# A nanobody against a polyhydroxyalkanoic acid system protein

The surface covered by the nanobody was mostly helical. It combined a run of glutamates, a hydrophobic patch and several other charged side chains, with contributions from nearby strands and loops. It belonged to a polyhydroxyalkanoic acid system protein from Betaproteobacteria.

Target sequence: MSEIRVCREHGVTLKRARKGAERIAEELGEEFGLDHEWDGNTLRFQRMGVTGHIEVGKKEVEIYVKLGFLLIALRPRIEHEINKFFDENFGPAG

Starting nanobody: QVQLVESGGGLVQAEGSLRLSCLVSGDMLNALSMGWYRQAPGKQREFVARIHLLDYIKYADSVRGRFTISKDNSKKTLYLQMGSLQPEDTAVYYCRLRYGGTYWGQGTQVTVSS

Backbone model:
Amino acid sequence: MSEIRVCREHGVTLKRARKGAERIAEELGEEFGLDHEWDGNTLRFQRMGVTGHIEVGKKEVEIYVKLGFLLIALRPRIEHEINKFFDENFGPAG
Amino acid sequence: QVQLVESGGGLVQAEGSLRLSCLVSGDMLNALSMGWYRQAPGKQREFVARIHLLDYIKYADSVRGRFTISKDNSKKTLYLQMGSLQPEDTAVYYCRLRYGGTYWGQGTQVTVSS
């Protein structure tokens, strides 16, 4: 099972962090075709072969992605794009 | 470098059909997504159709059932088959490709008369 986890500290309000997470979810939709829905402070997303969520906390934002069998070979490329979207919205990892 | 060249636009009567082509100069096989967008006069550019990894396809609601996106990797060409065209489909249609960066074509005009 191939899994991707990215976590970033944020120095913003919860409201602004939620907006950043939503922008990331929109980029994931544009790039990978993921649909998303909020569940409290968790942004859940899915498509055929991909499921996951973004958890928005007071100090951190964390994405977890589970890739189905047919996408395992593309994990490094998908993880690179996810890190790029996080860098653009929350700054690079420290 | 990736360059995109659209063709197939033109003037067509309502209920007519057109097929747009987008020739990709460069690597198409490694694209993360490829698709069509359109911009009508006075409006923002909007999504029409997109192909994602594993040939997962999405359409805008306004074109679902009337338009079909497809690709031919051997010809490095992305297609949009447009059927049951209405005047509201009048726009400049743009090909877009993403695989790290975003690449746009120059656009091709589609005009649907009543």

All structures and binding outcomes described here were computed, not measured. Residues were numbered sequentially along each chain rather than by an antibody scheme. Each candidate carried one replacement in the nanobody and was compared with the current lead, initially the starting design.

## Tyrosine in place of Asn30

Asn30, in CDR1, made a backbone hydrogen bond to target Arg77. When it came to tyrosine here, predicted binding suffered. The bond survived, so the contacts did not explain the loss, and asparagine stayed.

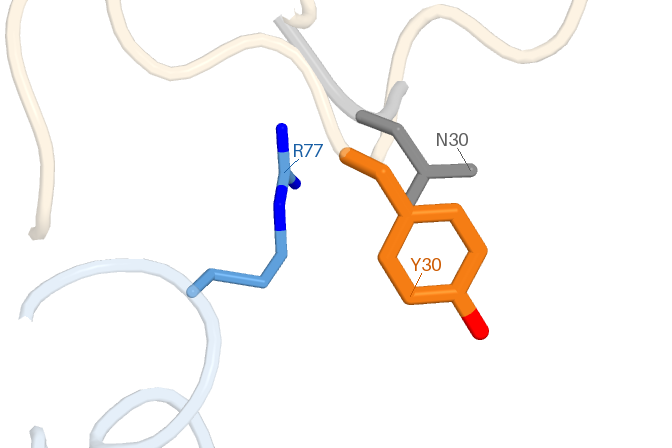
Tyrosine (orange) in place of Asn30 (gray), with target Arg77 (blue). These views use one predicted model apiece and draw its polar contacts as dashes; some don't hold up in repeat predictions, and the text doesn't count them.

## Tyrosine in place of Leu54

Leu54, in CDR2, rested against target Leu70 and Leu71. With tyrosine, modelled binding weakened sharply. No reliable pose emerged, though the larger ring may have been too bulky for this site.

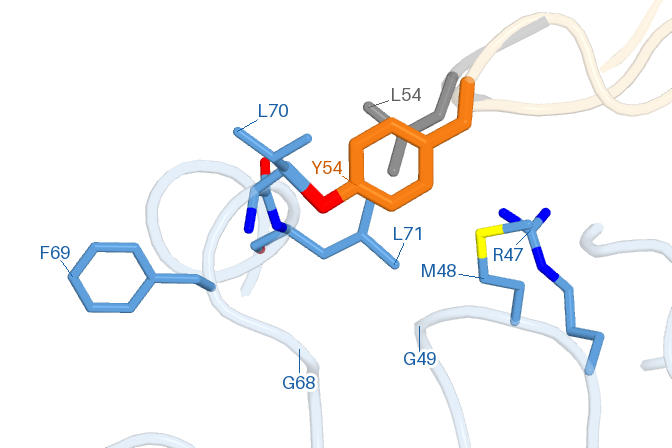
Tyrosine in place of Leu54, with target residues including Leu70 and Leu71.

## Phenylalanine in place of Tyr99

Tyr99, in CDR3, only grazed target Arg77. Incorporating phenylalanine reduced predicted affinity. The new ring made the same marginal contact, while the nanobody's framework Tyr37 lost its hydrogen bond to target Glu30. Any link to the missing hydroxyl was presumably indirect.

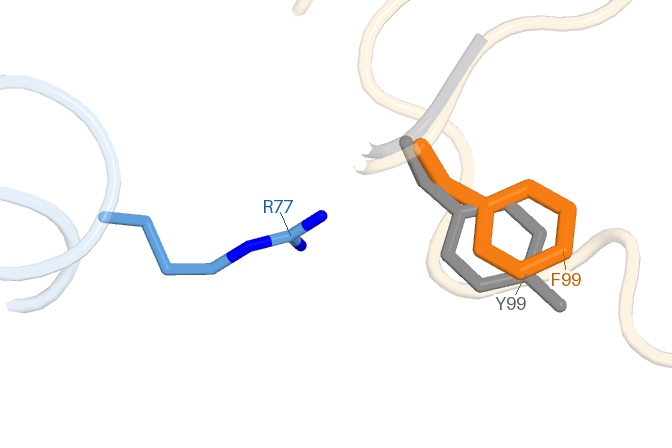
Phenylalanine in place of Tyr99, with target Arg77.

## Asparagine in place of Leu32

Leu32, in CDR1, lay against target Glu31, Phe32, Arg77 and Glu81. Put simply, asparagine was predicted to make the nanobody stick far more tightly, and this candidate became the current lead.

Asn32 still touched target Glu31 and Phe32, and now formed hydrogen bonds to Glu31 and Arg77. A neutral amide, able to donate and accept hydrogen bonds, probably suited these oppositely charged neighbors better than a hydrocarbon did. Elsewhere, nanobody Tyr56 gained contact with target Met48, and nanobody Arg50 lost its bond to the backbone of target Glu30.

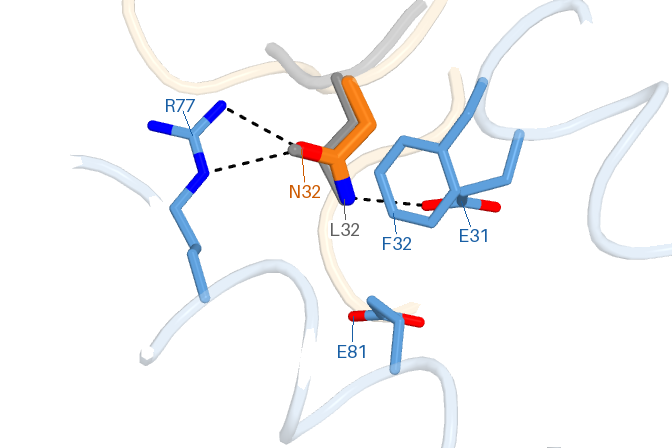
Asparagine in place of Leu32, with target Glu31, Phe32, Arg77 and Glu81.

## Tyrosine in place of Arg98

Arg98, in CDR3, formed salt bridges with target Glu27 and Glu31 and leaned on Glu30 and Glu31. As for tyrosine here, computed binding suffered badly.

The ring touched only Glu31. Nanobody Arg50 moved its hydrogen bond from the backbone of target Gly29 to that of Glu30, where nanobody Arg96 lost one. Removing a positive charge beside the glutamates was the likely cost.

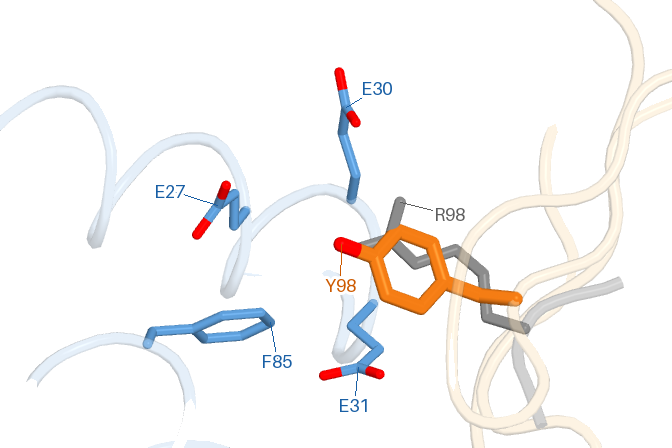
Tyrosine in place of Arg98, with target Glu27, Glu30, Glu31 and Phe85.

## Valine in place of Leu53

Leu53, in CDR2, nestled among target Phe32, Leu74 and Ile78 and made a backbone hydrogen bond to target Arg47. With valine, predicted binding weakened greatly. The complex could not be modelled with confidence, but a shorter side chain, branched near the backbone, may have fitted the hydrophobic patch poorly.

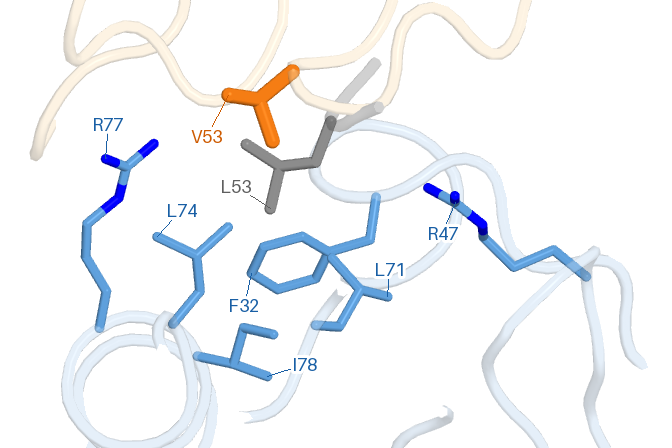
Valine in place of Leu53, laid onto the earlier design's pose, with target residues including Phe32, Leu74 and Ile78.

## Serine in place of Gly100

Gly100, in CDR3, made a backbone hydrogen bond to target Lys84. Incorporating serine lowered the expected affinity. The bond remained, leaving no explanation in the contacts; the loop may have benefited from glycine's flexibility.

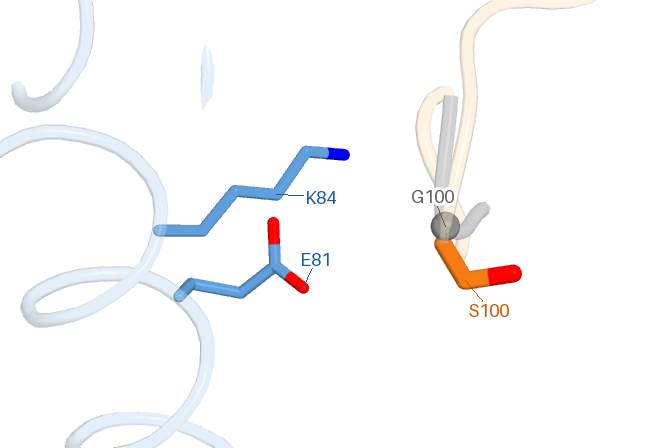
Serine in place of Gly100, with target Glu81 and Lys84.

## Tyrosine in place of Asn32

In CDR1, Asn32 hydrogen-bonded to target Glu31 and Arg77 and touched Phe32. In short, tyrosine made the modelled nanobody stick less tightly. The ring met the same target residues as the original leucine, including Glu81, but lacked asparagine's hydrogen bonds, which probably accounted for the decline.

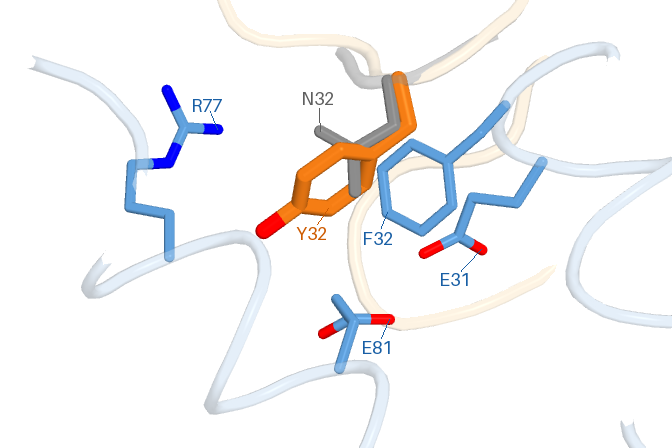
Tyrosine in place of Asn32, with target Glu31, Phe32, Arg77 and Glu81.

## Tyrosine in place of Lys58

Lys58, in CDR2, touched target Gly33 and formed a salt bridge with target Asp35. In the case of tyrosine, predicted binding suffered heavily. There was no trustworthy pose to inspect, but a neutral ring could not have kept the salt bridge, a plausible cause.

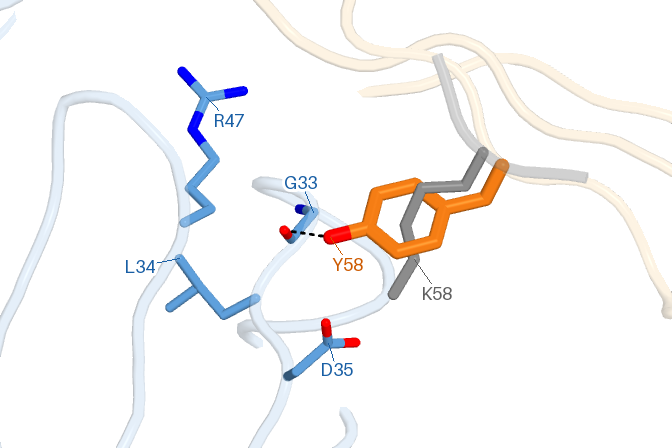
Tyrosine in place of Lys58, with target Gly33, Leu34, Asp35 and Arg47.

## Glutamate in place of Asn32

The current lead still used Asn32 to bridge target Glu31 and Arg77. With glutamate, computed binding weakened drastically, and the pose was uncertain. The longer, negatively charged side chain may have been repelled by target Glu31 and Glu81 despite the nearby arginine.

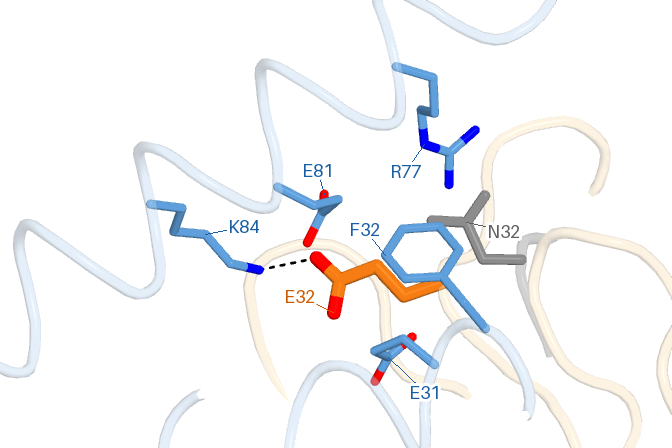
Glutamate in place of Asn32, with target residues including Glu31, Arg77 and Glu81.

## Asparagine in place of His52

His52, in CDR2, hydrogen-bonded to the target backbone at Glu31 and Gly33 and pressed against Phe32 and Gly33. Incorporating asparagine cut predicted affinity steeply and left no dependable pose. The smaller amide perhaps could not match the ring's combination of reach and packing.

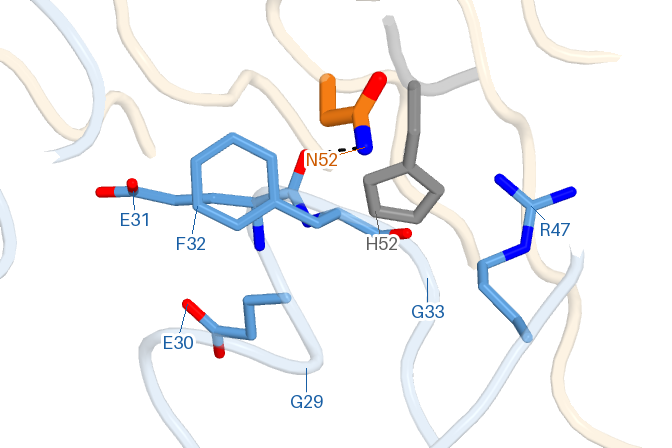
Asparagine in place of His52, with target residues including Glu31, Phe32 and Gly33.

## Threonine in place of Tyr56

Tyr56, in CDR2, covered target Gly33, Arg47 and Met48. Put plainly, threonine was predicted to make the nanobody hold far less tightly.

Thr56 merely brushed Arg47. Nanobody Ser33, Arg50 and Leu53 also lost contacts with target Glu31, Gly29 and Ile78, respectively, although nanobody Tyr99 settled against target Arg77. The large ring at position 56 had probably helped to seat the wider interface.

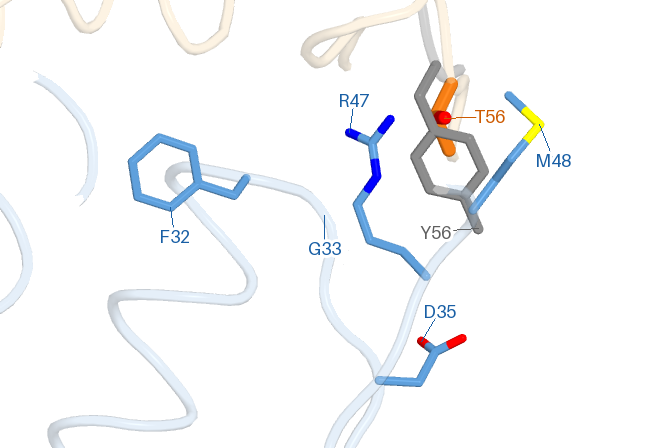
Threonine in place of Tyr56, with target residues including Gly33, Arg47 and Met48.

## Isoleucine in place of Leu53

Leu53 still sat against target Phe32, Leu74 and Ile78, with its backbone bond to Arg47. On the matter of isoleucine, modelled binding suffered severely.

Ile53 kept those contacts and added target Leu71, while nanobody Ser33 lost touch with target Glu31. These changes hardly explained so large a drop. As with valine, branching near the backbone may have been unfavorable here.

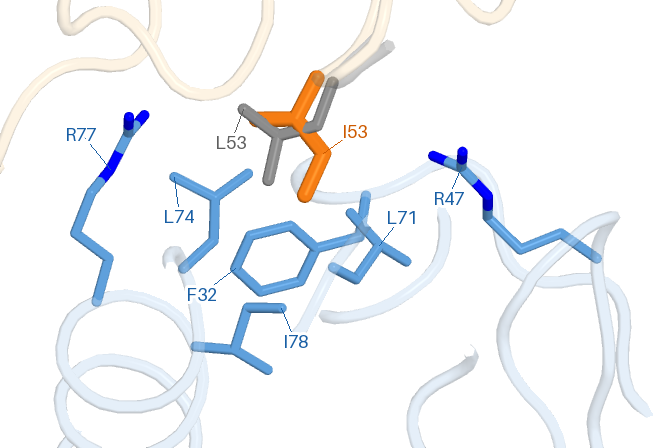
Isoleucine in place of Leu53, with target residues including Phe32, Leu71, Leu74 and Ile78.

## Valine in place of Leu54

In CDR2, Leu54 contacted target Leu70 and Leu71. With valine, predicted binding improved, and this candidate, retaining Asn32, became the current lead.

Val54 touched the same leucines, and nanobody Arg50 lost its bond to the backbone of target Gly29, so the contacts offered no clear reason for the gain. Taken with the tyrosine result, it suggested a preference for a compact hydrophobic side chain.

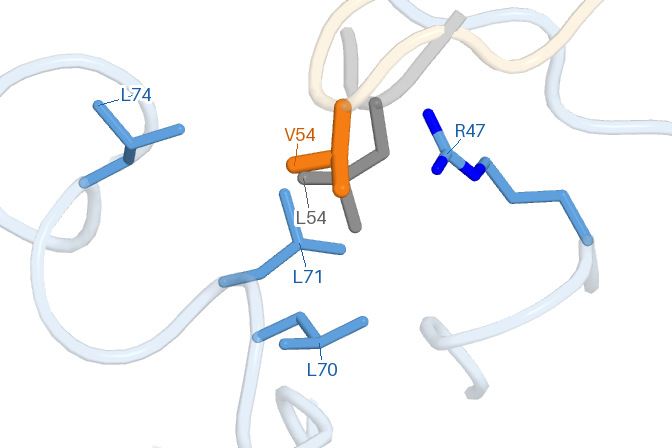
Valine in place of Leu54, with target Arg47, Leu70, Leu71 and Leu74.

## Isoleucine in place of Leu53, beside Val54

In the new lead, Leu53 touched target Phe32 and Leu74 and kept its backbone bond to Arg47. Incorporating isoleucine again reduced computed affinity greatly.

Ile53 preserved these interactions and reached target Arg77, while nanobody Arg98 gained contact with target Glu30. Once more the contacts did not account for the loss, which hinted that leucine's particular shape mattered.

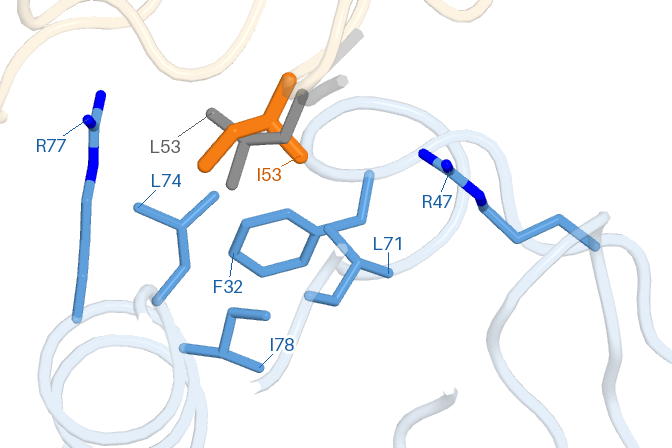
Isoleucine in place of Leu53, with target residues including Phe32, Leu74 and Arg77.

## Leucine in place of Ser33

Ser33, in CDR1, hydrogen-bonded to the backbone of target Glu30 and lay against Glu31. Simply put, leucine was predicted to make the nanobody stick much less tightly. No convincing pose was found. Leucine lacked the hydroxyl and probably crowded a close, polar contact.

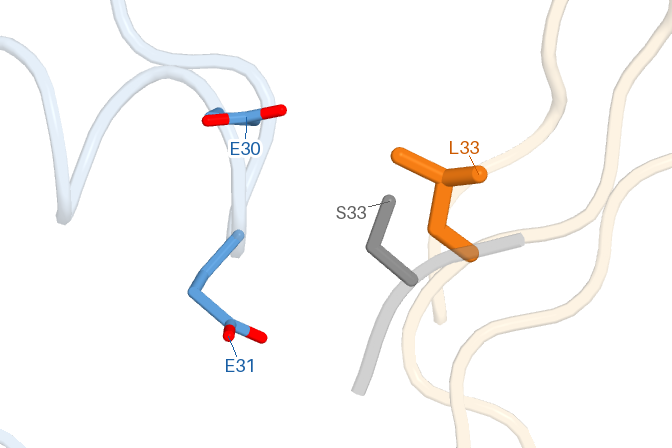
Leucine in place of Ser33, with target Glu30 and Glu31.

## What the predictions favored

The best design carried asparagine in place of Leu32 and valine in place of Leu54. It was predicted to bind far better than the starting nanobody, with a confidently modelled interface.

Final sequence: QVQLVESGGGLVQAEGSLRLSCLVSGDMLNANSMGWYRQAPGKQREFVARIHLVDYIKYADSVRGRFTISKDNSKKTLYLQMGSLQPEDTAVYYCRLRYGGTYWGQGTQVTVSS

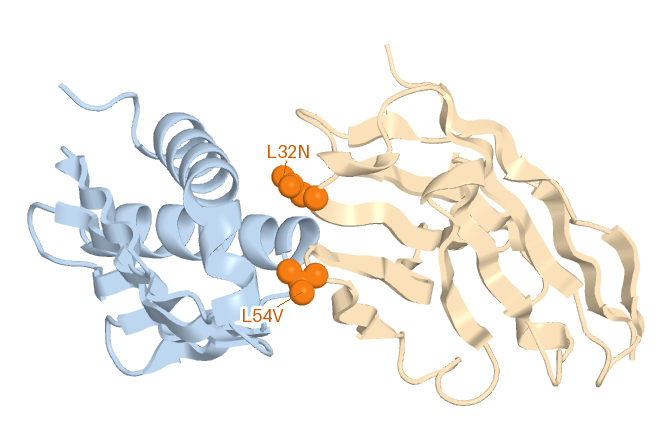
The whole final complex, with the target pale blue, the nanobody pale orange and the side chains that differ from the start as orange spheres.

Opposite the target's acidic residues, the predictions favored positive charge: nanobody Arg98 against Glu27 and Glu31, and Lys58 against Asp35. Nanobody Arg50 and Arg96 also paired with target Glu30, though neither was varied. Between target Glu31 and Arg77, the neutral amide of Asn32 did best, while nanobody Ser33 and His52 supplied hydrogen bonds to the target backbone.

On the hydrophobic side, the favored nanobody residues were leucine at 53 against target Phe32 and Leu74, compact valine at 54 against Leu70 and Leu71, and tyrosine at 56 over Arg47 and Met48.

The predictions argued most strongly against trading the binder's charges at 58 or 98 for tyrosine, placing an acid at 32, adding bulk at 33 or 54, shrinking the rings at 52 or 56, and using valine or isoleucine at 53. They also favored keeping Asn30, Tyr99 and Gly100 over the replacements tried.